User: The target is a DUF488 domain-containing protein.

Target sequence: MVRIKRMYDPPEPGDGRRLLTDRLWPRGMTKEAARIDDWIKELAPSTELRTWFGHDPARWDEFKARYKEELQAKADLLAKLRAEAKKGTITLLFAARDTEHNNAVVLKEMLE

Starting nanobody, numbered sequentially along the chain: EVQLVESGGGLVQAGGSLRLSCVASGIDIEGEFLAWYRQPPGNERDWVATIEDDETYYADSVKGRFTVSRDNAKNTLYLQMNSLEPEDTATYYCWDDQEEIWGQGTLVTVSS

Structure prediction before any mutation:
């Protein structure tokens, strides 16, 4: 099962493996409080795509398409995560304030 | 209490130079994703330059003329603007990606 969660929300036992998929560490968060199992920077959108998107919901559909294109180069890593998600729960962590229009939402779509 | 305050704008003749500053308070900008945008009169806000870690990125219209940098000790982002053209006339904004905040802007007017 794949879940997504804001990094700033408290860890819960039901989170399973907790995976940070942002490129930068969330500001103000200690590694102890975060309790992540892995930090997978390679899955984050490129800096160019993040700059273009600018957290703008009007650009969401095109962001998803362009991010999925970038993720084609990461097929092996995505396949590994799909296999983990069949065996248990993985939770993709993100820092963005918009819980509906962020990179973790797209990753969840690709892993399910 | 997170704030970004831009300064250094003004009136300059074409071919001239200006350096803009963006002083951050309430956050540490070292290593972070920060950007400059500009809004020409009567137009939409356009991306100008981005810095993330030590990597810099520029819009095609400003490449070779503008340089983004940061001074971690002063917690300040800079935009060095050289060979200014009338088309560079705009209000310039500093952006912090993690907090998703803008500064109030500084006006640059380039006369012919």
């Amino acid at each position: 099962m794949v879940r997504i969660k804001r990094m700033y929300d408290p860890p819960e036992p039901g989170d399973g493996r907790r995976l940070l998929t942002d490129r930068l560490w969330p500001r103000g968060m200690t590694k102890e409080a975060a309790r992540i199992d892995d930090w997978i920077k390679e899955l984050a959108p490129s800096t160019e795509l993040r700059t273009w998107f600018g957290h703008d919901p009007a650009r969401w559909d095109e962001f998803k398409a362009r991010y999925k294109e970038e993720l084609q180069a990461k097929a092996d890593l995505l396949a590994k995560l799909r296999a983990e998600a069949k065996k248990g729960t993985i939770t993709l962590l993100f820092a963005a304030r918009d819980t509906e229009h962020n990179n973790a939402v797209v990753l969840k779509e690709m892993l399910e | 209490e997170v704030q970004l305050v831009e300064s250094g704008g003004g009136l300059v003749q074409a071919g001239g130079s200006l350096r803009l500053s963006c002083v951050a308070s309430g956050i540490d900008i070292e290593g972070e994703f920060l950007a400059w945008y500009r809004q020409p009169p009567g137009n939409e806000r356009d991306w100008v330059a981005t810095i993330e870690d030590d990597e810099t990125y520029y819009a095609d219209s400003v490449k070779g003329r503008f340089t983004v940098s940061r001074d971690n000790a002063k917690n300040t982002l800079y935009l060095q603007m050289n060979s200014l053209e009338p088309e560079d006339t705009a209000t310039y904004y500093c952006w912090d990606d993690q907090e998703e905040i803008w500064g109030q802007g500084t006006l640059v007017t380039v006369s012919s």

Advisor: Every structure and every effect on binding described here is a computed prediction, not a measurement.

User: What does F33Y do in the binder's CDR1?

Advisor: It is predicted to destabilize the complex severely. In the parent, F33 lies against the target's T47, R50 and T51, whereas the mutant cannot be placed reliably. Tyrosine adds only a hydroxyl, so there may be little spare room here.

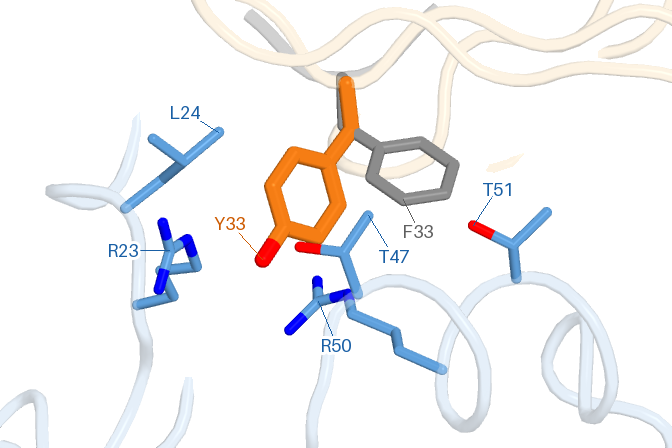
F33Y near target R23, L24, T47, R50 and T51, with the old side chain gray, the new one orange and target residues blue. Here and below, any dashes link polar atoms that lie close in one sampled model; a bond that most other predictions lack is treated as absent in the text.

User: And F33Q?

Advisor: This mutant is expected to be a much weaker binder, with no dependable binding geometry. Glutamine is still fairly long, and its polar amide may fit poorly where the ring meets the target's helix.

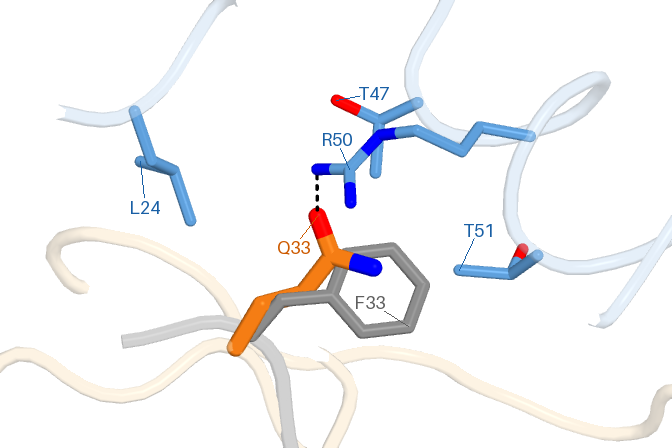
F33Q beside target L24, T47, R50 and T51.

User: What about I27Q+D28E+Q98R, across CDR1 and CDR3?

Advisor: The predicted effect is strongly negative. All three original residues touch the target's R27, D28 only lightly, and Q98 also hydrogen-bonds to the backbone of target W25 and R27. The mutant's placement is uncertain. An arginine facing an arginine could be repulsive, but no edit is tested alone.

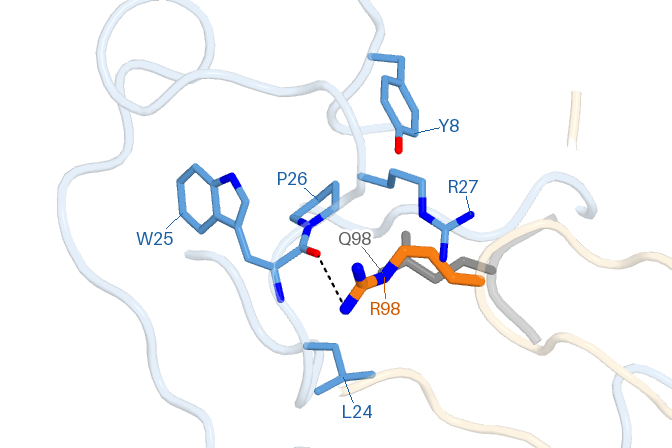
Q98R with target L24, W25, P26 and R27.

User: How does F33M+E52D+D97Q fare?

Advisor: It is computed to be highly unfavorable, and no clear arrangement emerges. The parent's E52 forms salt bridges with target R23 and R50, and its D97 with R50. Shortening one acid and neutralizing the other may undo that pairing, though replacing F33 could also contribute.

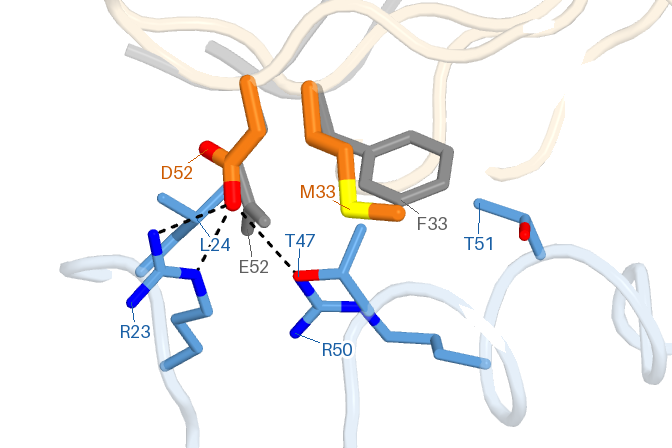
E52D and F33M among target R23, L24, T47, R50 and T51.

User: What happens with Y57H in CDR2?

Advisor: The predicted effect is about neutral, so the parent stays. Histidine rests against the target's T47 just as tyrosine does, suggesting that a smaller ring can serve.

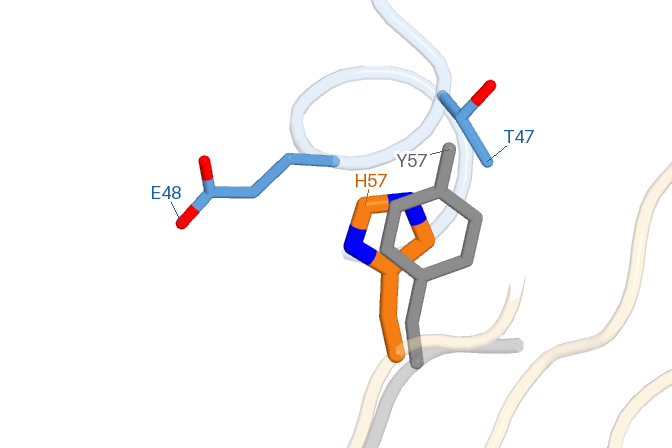
Y57H next to target T47 and E48.

User: And I27D+T50I, in CDR1 and CDR2?

Advisor: The pair is predicted to weaken binding greatly. In the parent, I27 touches target R27 and T50 hydrogen-bonds to target T51. Isoleucine cannot make that bond, but without a trustworthy model of the mutant complex, the cause stays open.

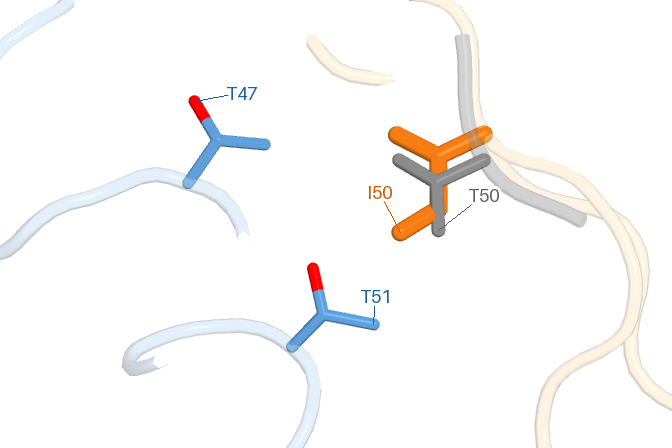
T50I facing target T47 and T51.

User: What does I27D+E32D+F33A do, all within CDR1?

Advisor: This mutant is expected to be a much stronger binder and becomes the parent. D27 replaces a nonpolar contact with a salt bridge to target R27, and D32 keeps the one E32 made. A33 only grazes target L24, R50 and T51.

Elsewhere, the binder's W47 moves from target T51 to E48 and W52, and the backbone of binder R45 hydrogen-bonds to target R59. Binder D96 loses its salt bridge to target R27, and binder D97 its hydrogen bond to target H55. Removing the ring may let the nanobody settle differently, but the three edits share the credit.

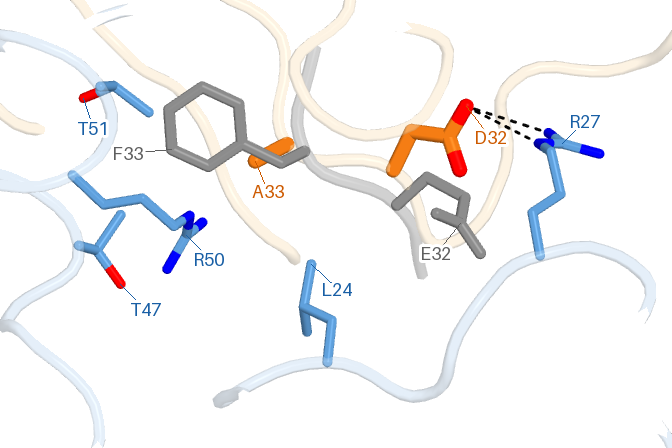
F33A and E32D with target L24, R27, T47, R50 and T51.

User: On that parent, what about Q98A+E100T in CDR3?

Advisor: It is computed to be very unfavorable, leaving the binding mode unresolved. The parent's Q98 touches target L24, while E100 lies against target H55 and R97 and hydrogen-bonds to the R97 backbone. Shorter side chains may fail to reach these loops.

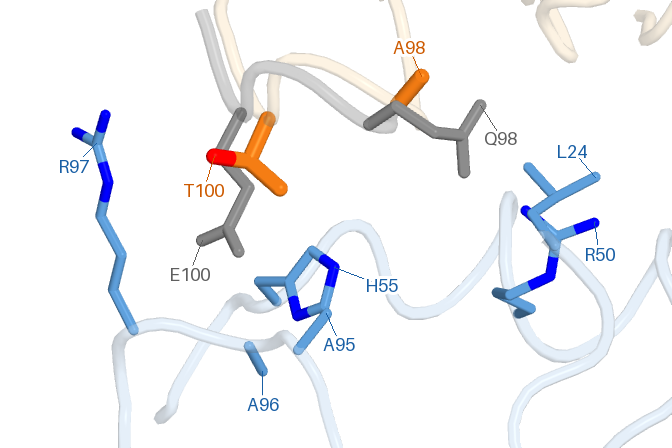
E100T and Q98A near target L24, H55 and R97.

User: And D97E, also in CDR3?

Advisor: The predicted effect is negative, so D97 stays. Glutamate keeps the salt bridge to target R50, gives up snug contact with R50 and T51, and reaches L24 and H55. The binder's A33 and W47 gain contacts, but its W95 leaves target G54 and its E100 leaves target H55. The extra length may displace neighbors, though the contacts do not clearly explain the net loss.

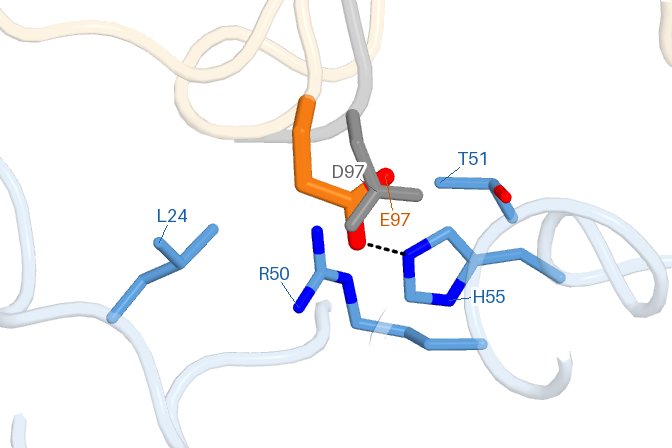
D97E amid target L24, R50, T51 and H55.

User: What does Y57D do?

Advisor: It is predicted to destabilize the complex greatly, and the mutant finds no convincing position. The parent's Y57 covers target T47 and E48. Aspartate removes the ring and would bring a negative charge near E48, which may be why it fares unlike histidine.

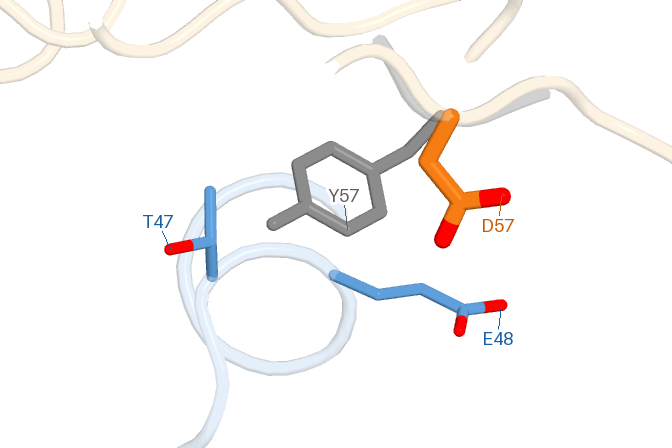
Y57D beside target T47 and E48.

User: How about A33Q+D97W+E100Y?

Advisor: A far weaker binder is expected, with no reliable fit. The edits remove the acid paired with target R50, replace the one beside target H55 and R97, and add bulk at all three sites. Lost charge and crowding are both plausible causes.

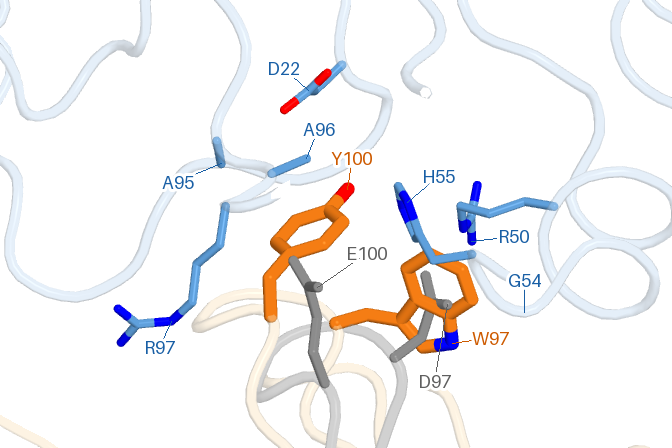
E100Y and D97W near target R50, G54, H55 and R97.

User: And T50F?

Advisor: The predicted effect is sharply negative. The parent's T50 touches target T51 and hydrogen-bonds to it, while the mutant has no well-defined placement. A rigid benzyl group may be too large so close to the helix.

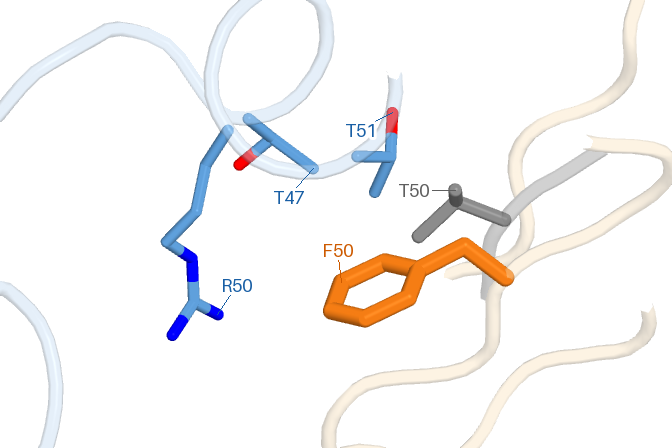
T50F against target T47, R50 and T51.

User: What comes of D28S+D32S+Y57F?

Advisor: Binding is predicted to stay about the same, and the parent is kept. S28 loses the backbone hydrogen bond to target R27, and S32 swaps a salt bridge with that arginine for a hydrogen bond. F57 still covers target T47 and E48, and binder Q98 regains its bond to the target's W25 backbone. The tyrosine hydroxyl seems dispensable, and the binder's remaining acids may be enough for the arginine.

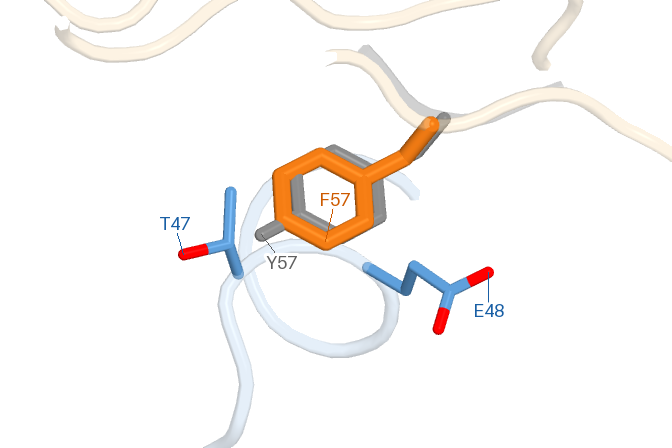
Y57F alongside target T47 and E48.

User: What about E52D by itself?

Advisor: It is predicted to weaken binding drastically, and the mutant cannot be positioned with confidence. The parent's E52 pairs with target R23 and R50, touches L24 and T47, and hydrogen-bonds to T47. Aspartate keeps the charge but is a carbon shorter, so reach probably matters.

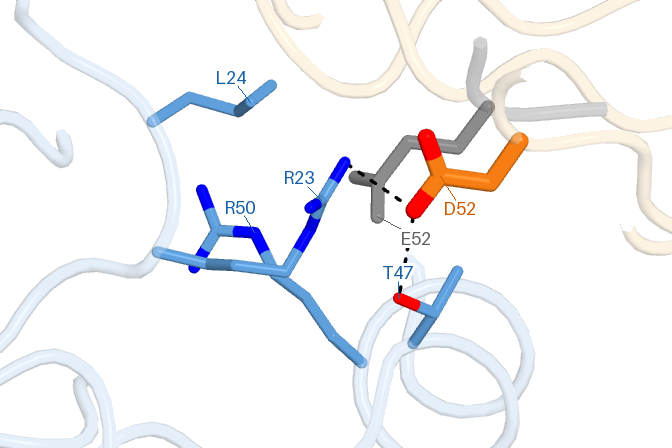
E52D among target R23, L24, T47 and R50.

User: And T50I by itself?

Advisor: It is predicted to stabilize the complex and is carried forward. Isoleucine gives up the hydrogen bond to target T51 but nestles against both T47 and T51. The binder's W47 returns to target T51 and its Q98 bonds to the target's W25 backbone, while its R45, W95 and D97 lose contacts.

A branched, nonpolar side chain may suit the threonine methyl groups without phenylalanine's bulk. The edit fares badly with I27D in the starting design, so its value seems to depend on its surroundings, perhaps on the room left by A33.

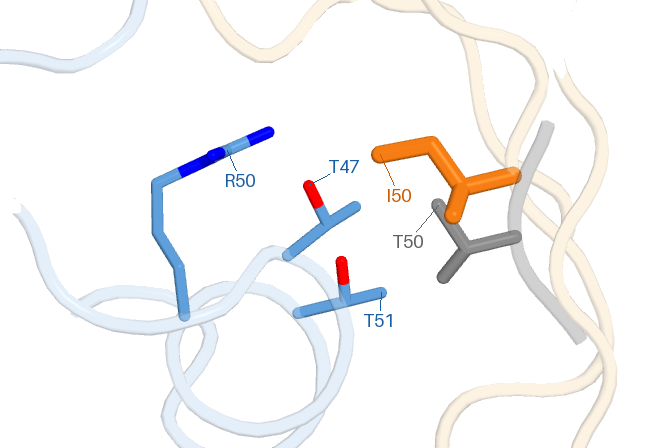
T50I near target T47, R50 and T51.

User: What does E55Q+D97E do, in CDR2 and CDR3?

Advisor: The combination is computed to be favorable and becomes the parent. Binder residue 55 makes no lasting target contact in either form. E97 keeps the salt bridge to target R50, touches L24 and hydrogen-bonds to H55. Binder A33 closes on target L24, and binder Q98 trades its bond to the target's W25 backbone for contact with R27.

E97 makes these same contacts in the unfavorable single mutant, so they cannot explain the reversal. The difference could come from I50, from Q55 or from both.

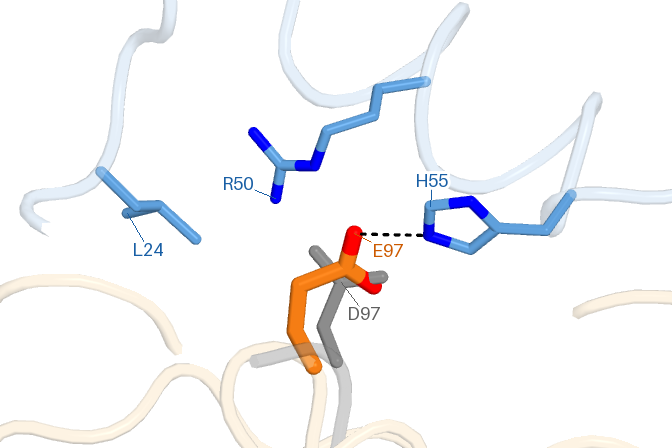
D97E with target L24, R50 and H55.

User: And D32F+E99I, in CDR1 and CDR3?

Advisor: This mutant is expected to be a much weaker binder. Both new side chains still touch target R27, and residue 99 keeps its backbone hydrogen bond to target R97, but both salt bridges to R27 vanish. Binder D96 picks one up, among other small gains, while binder E44, W47 and W95 lose contacts with target R59, E48 and H55, respectively. Nonpolar contact seems a poor substitute for charge pairing here.

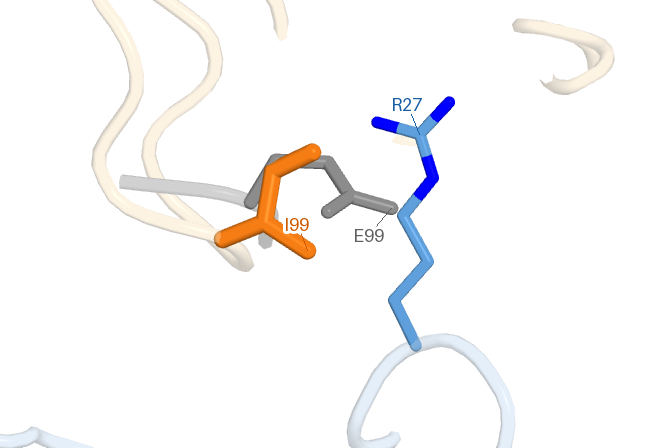
E99I next to target R27.

User: Which design is best overall?

Advisor: The one carrying I27D+E32D+F33A+T50I+E55Q+D97E. It is expected to be a much stronger binder than the start, and its interface is predicted with confidence.

Its sequence: EVQLVESGGGLVQAGGSLRLSCVASGDDIEGDALAWYRQPPGNERDWVAIIEDDQTYYADSVKGRFTVSRDNAKNTLYLQMNSLEPEDTATYYCWDEQEEIWGQGTLVTVSS

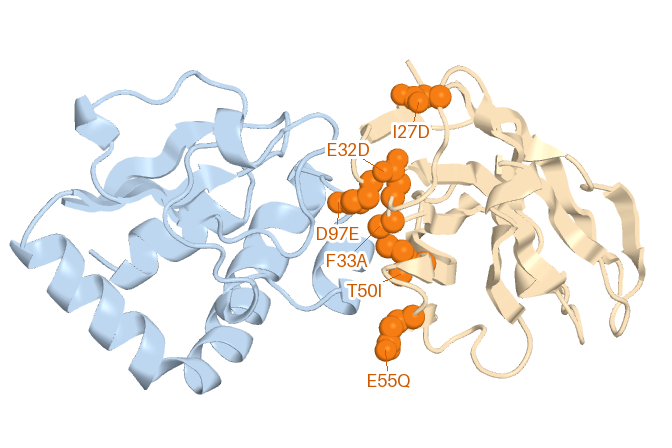
The whole final complex, with the target pale blue, the binder pale orange and side chains that differ from the start as orange spheres.

User: What does this target want from a binder?

Advisor: The predictions favor acids facing its arginines. Binder D27, D32 and E99 pair with target R27, binder E52 and E97 with target R50, and the framework's E44 and D46 with target R59. Position 52 needs glutamate's length, while the better acid at 97 depends on the rest of the design. In CDR3, Q98 and E100 line the target's loops at L24, R27 and R97, and W95 meets target H55.

Against the target's helix from T47 to W52, the predictions favor a close fit: alanine at binder position 33, isoleucine at 50 in that setting, and a ring at 57, supported by the framework's Y37 and W47.

They disfavor tyrosine or glutamine at binder position 33, phenylalanine at 50, and aspartate at 52 or 57. Shortening 98 and 100 together, or making 32 and 99 both nonpolar, is also predicted to weaken binding greatly.